# Mutating a minibinder against a type-I specificity determinant subunit

The target was a type-I specificity determinant subunit from Bacilli, or possibly one domain of it.

Target sequence: MKKLSNIADIIGGGTPSTKKSEYWDGDINWFSPVEIGDQEFVSTSQRRITEKGLEKSSAKMLPRGTVLFTSRAGIGKTAILSKEATTNQGFQSIVPKENDLDSYFLYSMTSILKRNAEKVGAGSTFSEVSKKQMEQIKLLIPILKEQKQIGRLFQMINRKINKQLHKIELLKHRKKGLLQKMFI

Starting binder: MSKEERSKELLKEFLKEAFKMEGVKVSDELIDYLAESYNNEKVMELIEELADEEDPEEVLKVLLQILE

All structures here were modelled, and every effect on binding was predicted from them rather than measured.

## E4R

The first variant reversed the charge of binder E4, a helix 1 residue with no steady target contact. With E4R in place, the target was predicted to be engaged about as well as by the starting design, which remained the incumbent. The arginine found no partner either, which probably explains the tie.

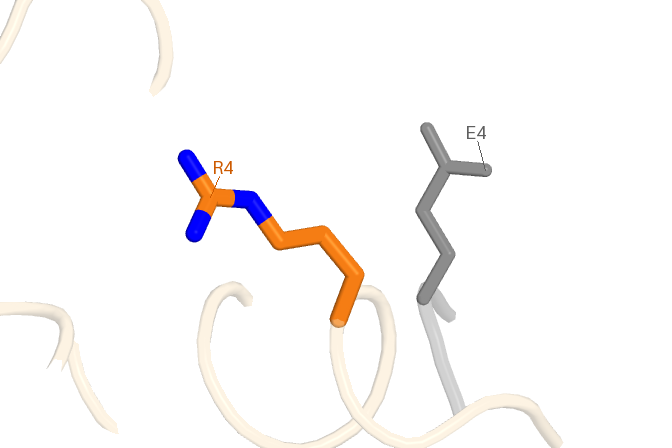
E4R, with the old side chain in gray and the new one in orange; target residues, blue in these close-ups, are too distant to be drawn. The close-ups each come from a single predicted structure, whose polar contacts are dashed; the description keeps to bonds found in a majority of the models.

## E68D

The binder's last residue, E68, only grazed target K160. With E68D, predicted affinity stayed about where it was, and so did the incumbent. The shorter acid brushed target K160 and Q164, apparently too lightly to matter.

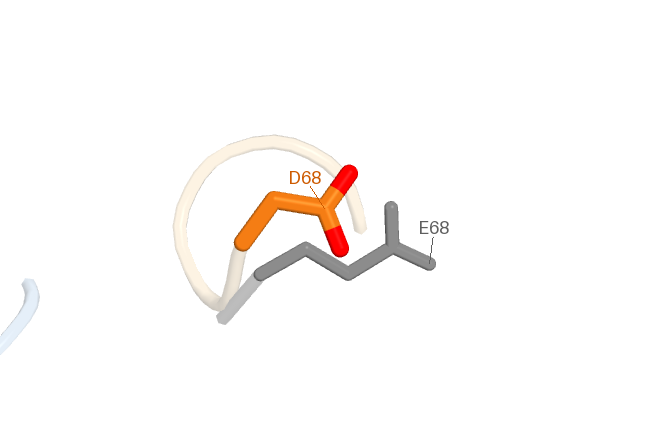
E68D, with no target residue near enough to be drawn.

## V59Y

Binder V59, in helix 4, had no lasting contact with the target. The V59Y variant was expected to bind on par with the incumbent and was not kept. The tyrosine reached target L178, but this extra contact brought no evident benefit.

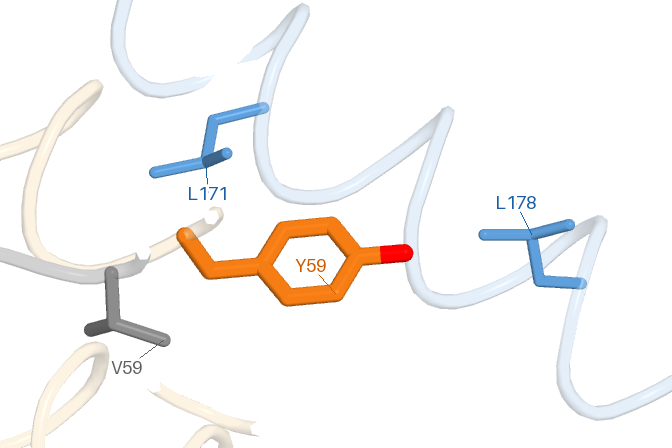
V59Y beside target L171 and L178.

## L30I + Y38F + E54R + E58L

Binder L30 lay against target L140 and P142, and binder Y38 against target F154. Binder E54 touched target K176, while binder E58 hydrogen-bonded to target Q180. Relative to the incumbent, this variant was predicted to bind worse, and it was dropped.

Binder F38 added a contact with target I157, but I30 lost target P142, and neither R54 nor L58 held on to the target. Those losses may have outweighed the gain, though no single mutation can be blamed.

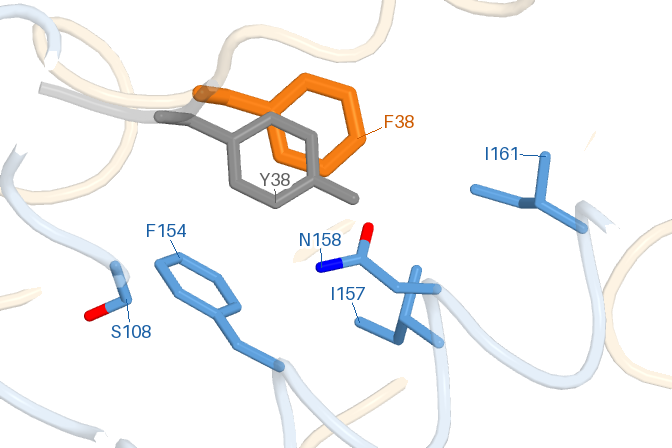
Y38F among target S108, F154, I157, N158 and I161.

## F14M + K25L + Y33F + E36R

In helix 1, binder F14 rested on target I157, and the loop residue K25 skimmed target E146. In helix 2, binder Y33 nestled among target M109, I112, L139 and L140 and hydrogen-bonded to the L140 backbone. The backbone of binder E36 bonded to target R115. Predicted binding by this variant trailed that of the incumbent, which stayed.

The binder adopted a different pose. Its M14 met target F105, S108, M109, I150 and F154, while L25, F33 and R36 had no steady partners. Removing the tyrosine hydroxyl, or bringing a positive charge near target R115, might have unsettled the original arrangement.

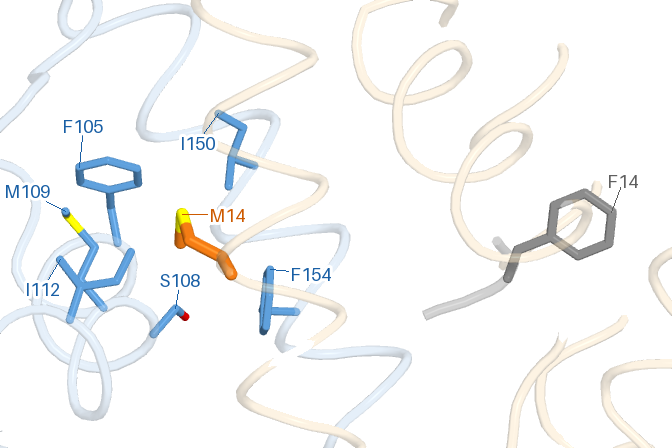
F14M with target F105, S108, M109, I112, I150 and F154, the old binder overlaid on the new pose.

## F14W + Y33F + E36F + Q65Y

This variant changed the same binder residues F14, Y33 and E36, along with Q65, which touched target F183 from helix 4. In the comparison with the incumbent, it came out as the weaker predicted binder and was discarded.

Binder W14 contacted target I157 and I161, F36 met target I112, and Y65 met target K167 and M182. Binder F33 touched only target F105, and several contacts with target L140 disappeared. Phenylalanine cannot supply tyrosine's side-chain hydrogen bond, so Y33F is a plausible suspect in both sets containing it, although it was never tried alone.

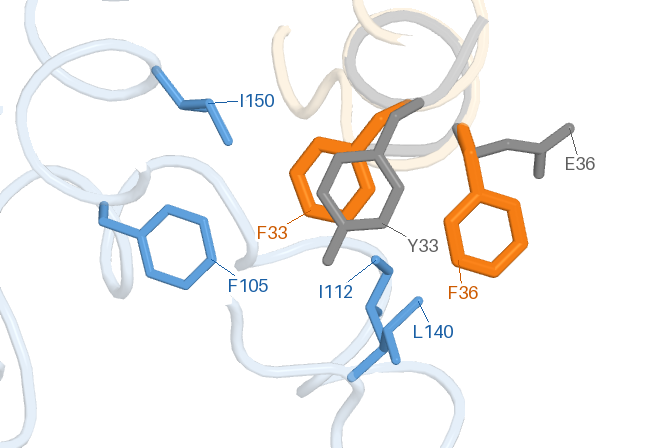
Y33F + E36F with target F105, I112, L140 and I150, the old binder overlaid on the new pose.

## A18W + V24L + L46R + Q65I

Binder A18, V24 and Q65 touched target L153, Q149 and F183, respectively. Binder L46, in helix 3, had no steady target contact. With these mutations in place, the target was predicted to be engaged far less well than by the incumbent, so none was kept.

The model could not place this binder reliably, leaving no contacts to interpret. Crowding by the tryptophan and the exchange of an oily leucine for a charge are both possible causes.

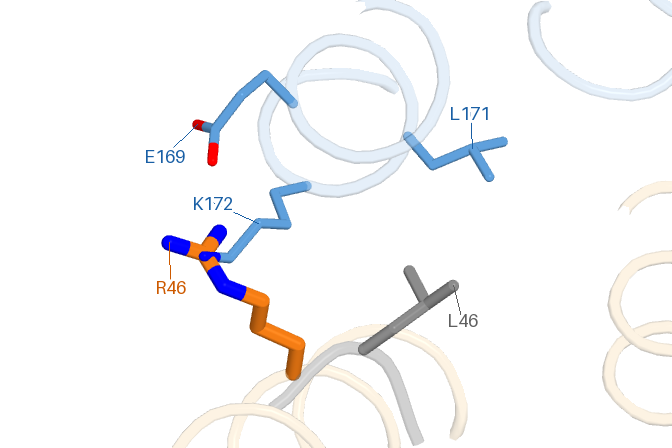
L46R near target E169, L171 and K172, the variant overlaid on the earlier design's pose.

## Y38L

Binder Y38 sat in the loop between helices 2 and 3, against target F154. With Y38L, predicted affinity rose sharply, and the variant became the incumbent.

The leucine kept target F154 and added S108. Next door, binder N39 formed new hydrogen bonds to the backbone of target S108 and T110. The smaller side chain may have let the loop settle against the target, where asparagine's amide could pair with exposed backbone groups.

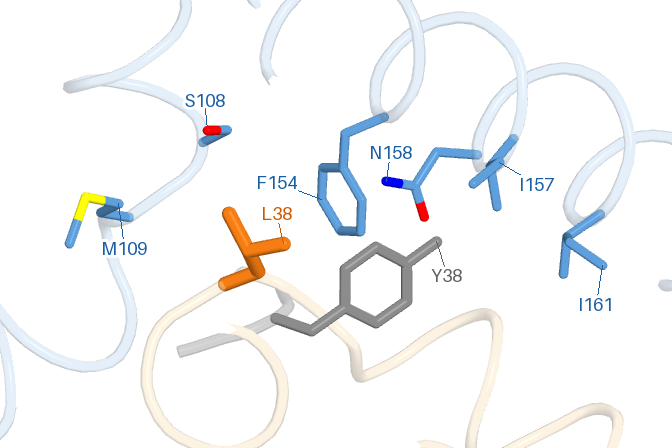
Y38L among target S108, M109, F154, I157, N158 and I161.

## V26A

Binder V26, in the loop before helix 2, leaned on target I150. The V26A variant was expected to bind about as strongly as the incumbent, which remained unchanged. Alanine lost the contact, suggesting that it had contributed little.

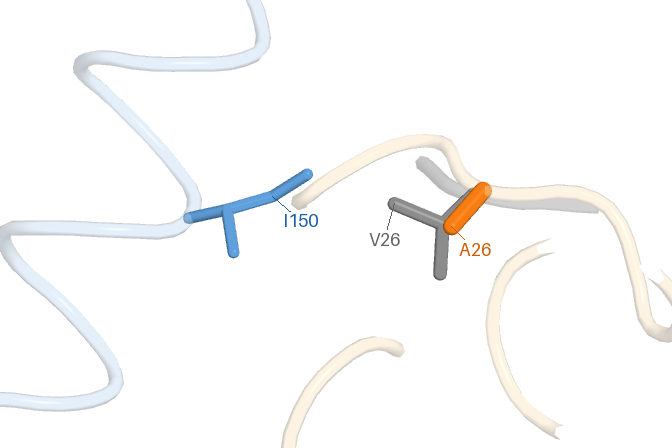
V26A beside target I150.

## F19W + L30F + N39D + E49S

Binder F19 covered target I150 and L153, while binder L30 now only grazed target L140, P142 and I150. Binder N39 hydrogen-bonded to target Y107, S108, T110 and S111. Binder E49 touched target I168 and formed a salt bridge with K172. Relative to the incumbent, the variant was predicted to bind far worse and was set aside.

Binder W19 kept the same partners and F30 settled on target P142 and I150, but S49 lost the target. Binder D39 retained its backbone bond to target S108 and a bond to S111, yet lost its side-chain bonds to the target backbone. A charged aspartate cannot donate hydrogen bonds as asparagine does, which may account for part of the drop.

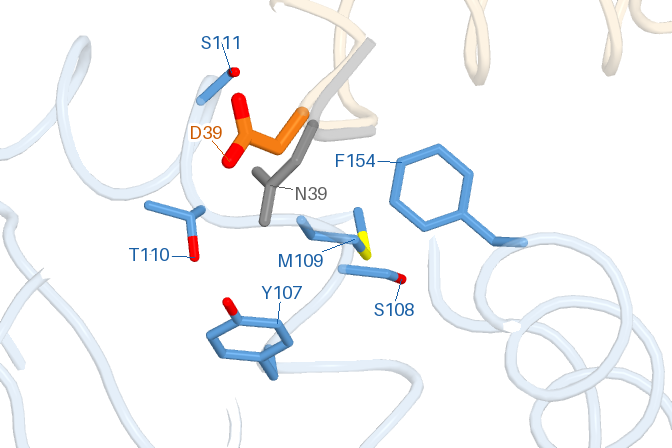
N39D with target Y107, S108, M109, T110, S111 and F154.

## L46S

In the incumbent, binder L46 now pressed against target I161 and L165. Predicted binding by the L46S variant fell far short of the incumbent's, and leucine stayed. No reliable pose emerged. A small polar serine presumably could not cover this hydrophobic patch, and it may also have supported the binder's own helices less well.

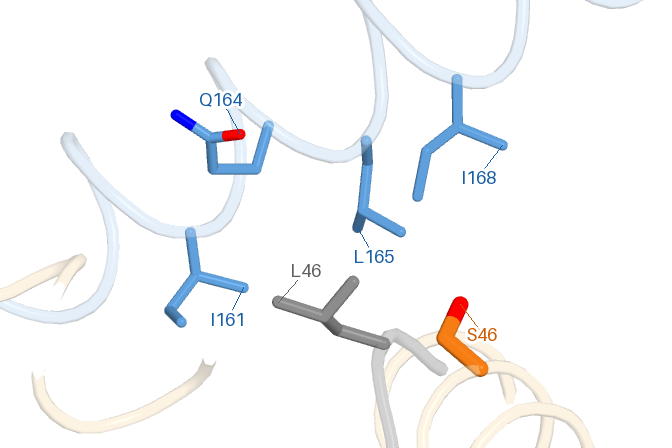
L46S near target I161, Q164, L165 and I168, the variant overlaid on the earlier design's pose.

## V26A + S37A + L38Y + E45L

Binder V26 touched target I150, binder S37 touched target I112, binder L38 touched target S108 and F154, and binder E45 touched target L165. Against the incumbent, this variant was the tighter predicted binder, and all its mutations were carried forward.

Binder A37 contacted target M109 and I112 and made a backbone-to-backbone hydrogen bond with I112. Binder L45 offered target L165 a hydrophobic partner in place of an acid, and binder L34 gained target F105 and M109. Binder A26 again made no steady contact.

V26A had been neutral alone, so better hydrophobic matching at positions 37 and 45 is a reasonable, unisolated explanation. The restored Y38 touched target F154 while binder N39 kept its hydrogen bonds, so the loop did not strictly need leucine.

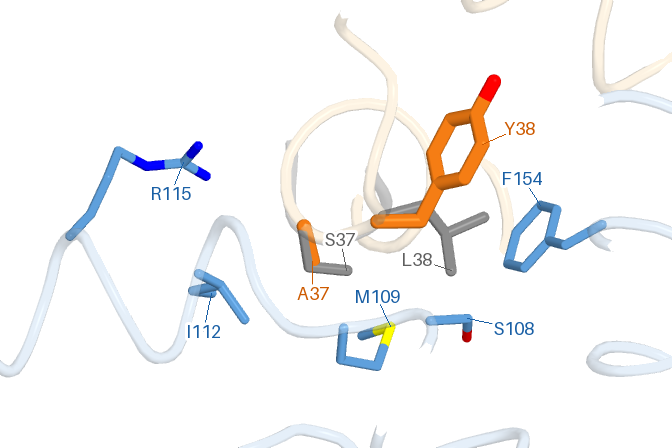
S37A + L38Y with target S108, M109, I112, R115 and F154.

## L15T + N39H + N40M + E49D

Binder L15 rested on target F154, and binder N39 held its hydrogen-bond network. Binder N40 brushed target S111, and binder E49 paired with target K172. With these mutations in place, the target was predicted to be engaged less well than by the incumbent, which was retained.

Binder H39 touched target Y107, S108, F154 and N158 but made no hydrogen bonds. Binder M40 reached target F154, whereas T15 and D49 lost their partners. The new packing probably could not repay the missing polar bonds and leucine contact.

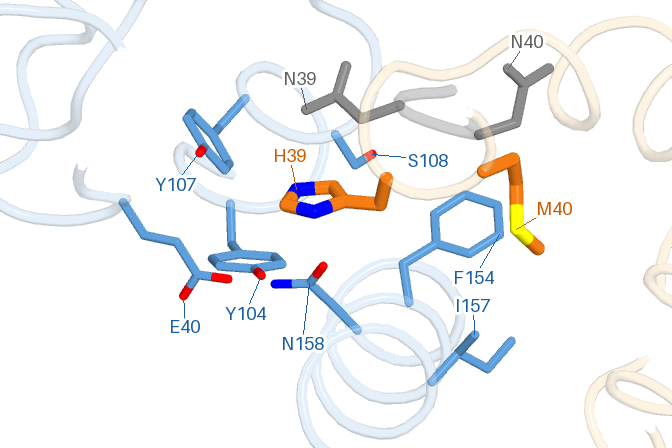
N39H + N40M with target E40, Y104, Y107, S108, F154, I157 and N158.

## E36D

Binder E36 bonded to target R115 through its backbone. With E36D, predicted affinity held roughly steady, and the mutation was not adopted. Aspartate kept that bond and added a salt bridge to R115, but binder Y33 and A37 lost touch with target M109. The changes may have cancelled out.

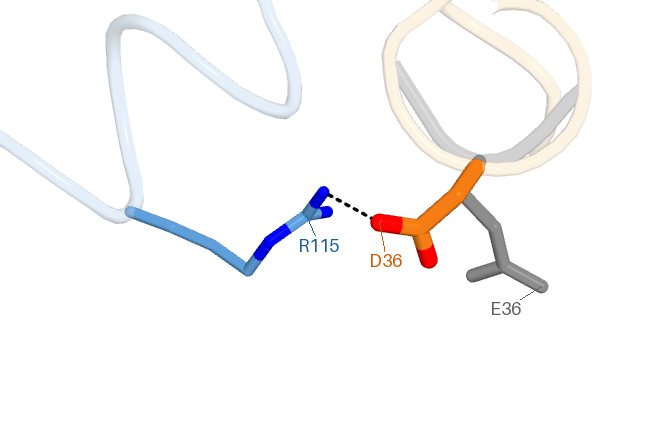
E36D beside target R115.

## L46V

Binder L46 still lay against target I161 and L165. The L46V variant was expected to bind far more weakly than the incumbent and was rejected.

Valine only skimmed target I161, L165 and I168. Elsewhere, binder L15 lost target F154, and binder N39 lost its bond to target Y107. Hydrophobicity alone was apparently insufficient: valine is shorter than leucine and less comfortable in a helix.

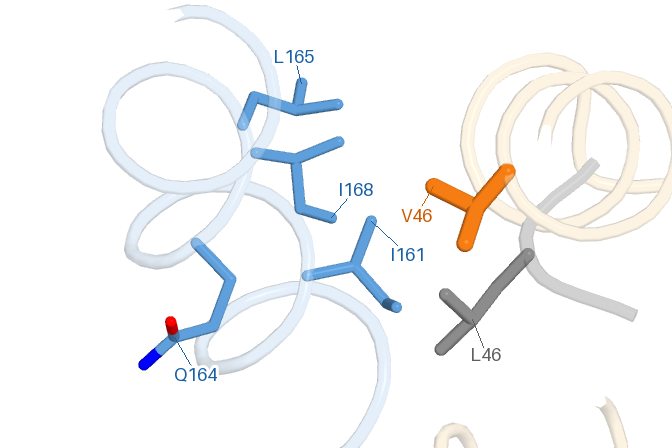
L46V with target I161, Q164, L165 and I168.

## The design with V26A + S37A + E45L

The best design came from V26A + S37A + L38Y + E45L. Because position 38 had returned to tyrosine, it differed from the start only by V26A + S37A + E45L. It was predicted to bind far better than the start, with a confidently modelled interface.

Final binder: MSKEERSKELLKEFLKEAFKMEGVKASDELIDYLAEAYNNEKVMLLIEELADEEDPEEVLKVLLQILE

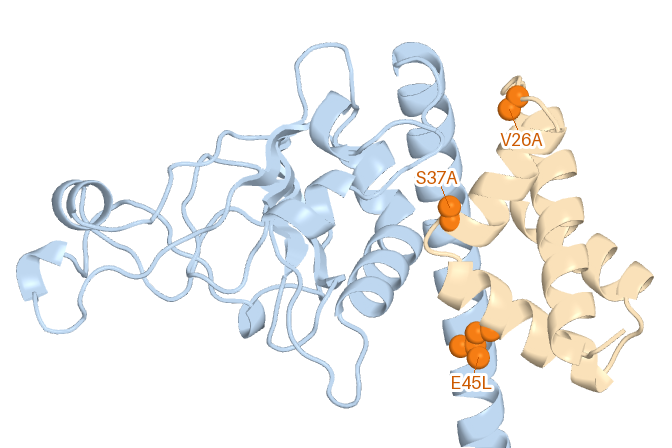
The final complex, with the target in pale blue, the binder in pale orange and side chains that differ from the start as orange spheres.

## What this target wants

The predictions favored hydrophobic cover along the target's helices. The clearest requirement was leucine at binder position 46, facing target I161 and L165. Binder F14, L15, F19 and L34 covered the patch around target I150, L153, F154 and I157. The best design also had a small alanine at 37 and leucine at 45, and either leucine or tyrosine could serve at 38, depending on context.

The favored polar contacts were binder N39 bonding to the target backbone around S108, binder Y33 bonding to the backbone of target L140, and binder E49 pairing with target K172. Evidence for these came only from combined mutations.

The predictions argued against shortening L46 or making it polar and, more tentatively, against removing the Y33 hydroxyl, replacing N39 or shortening E49. Single changes at binder positions 4, 26, 36, 59 and 68 made little predicted difference, even when they added a contact.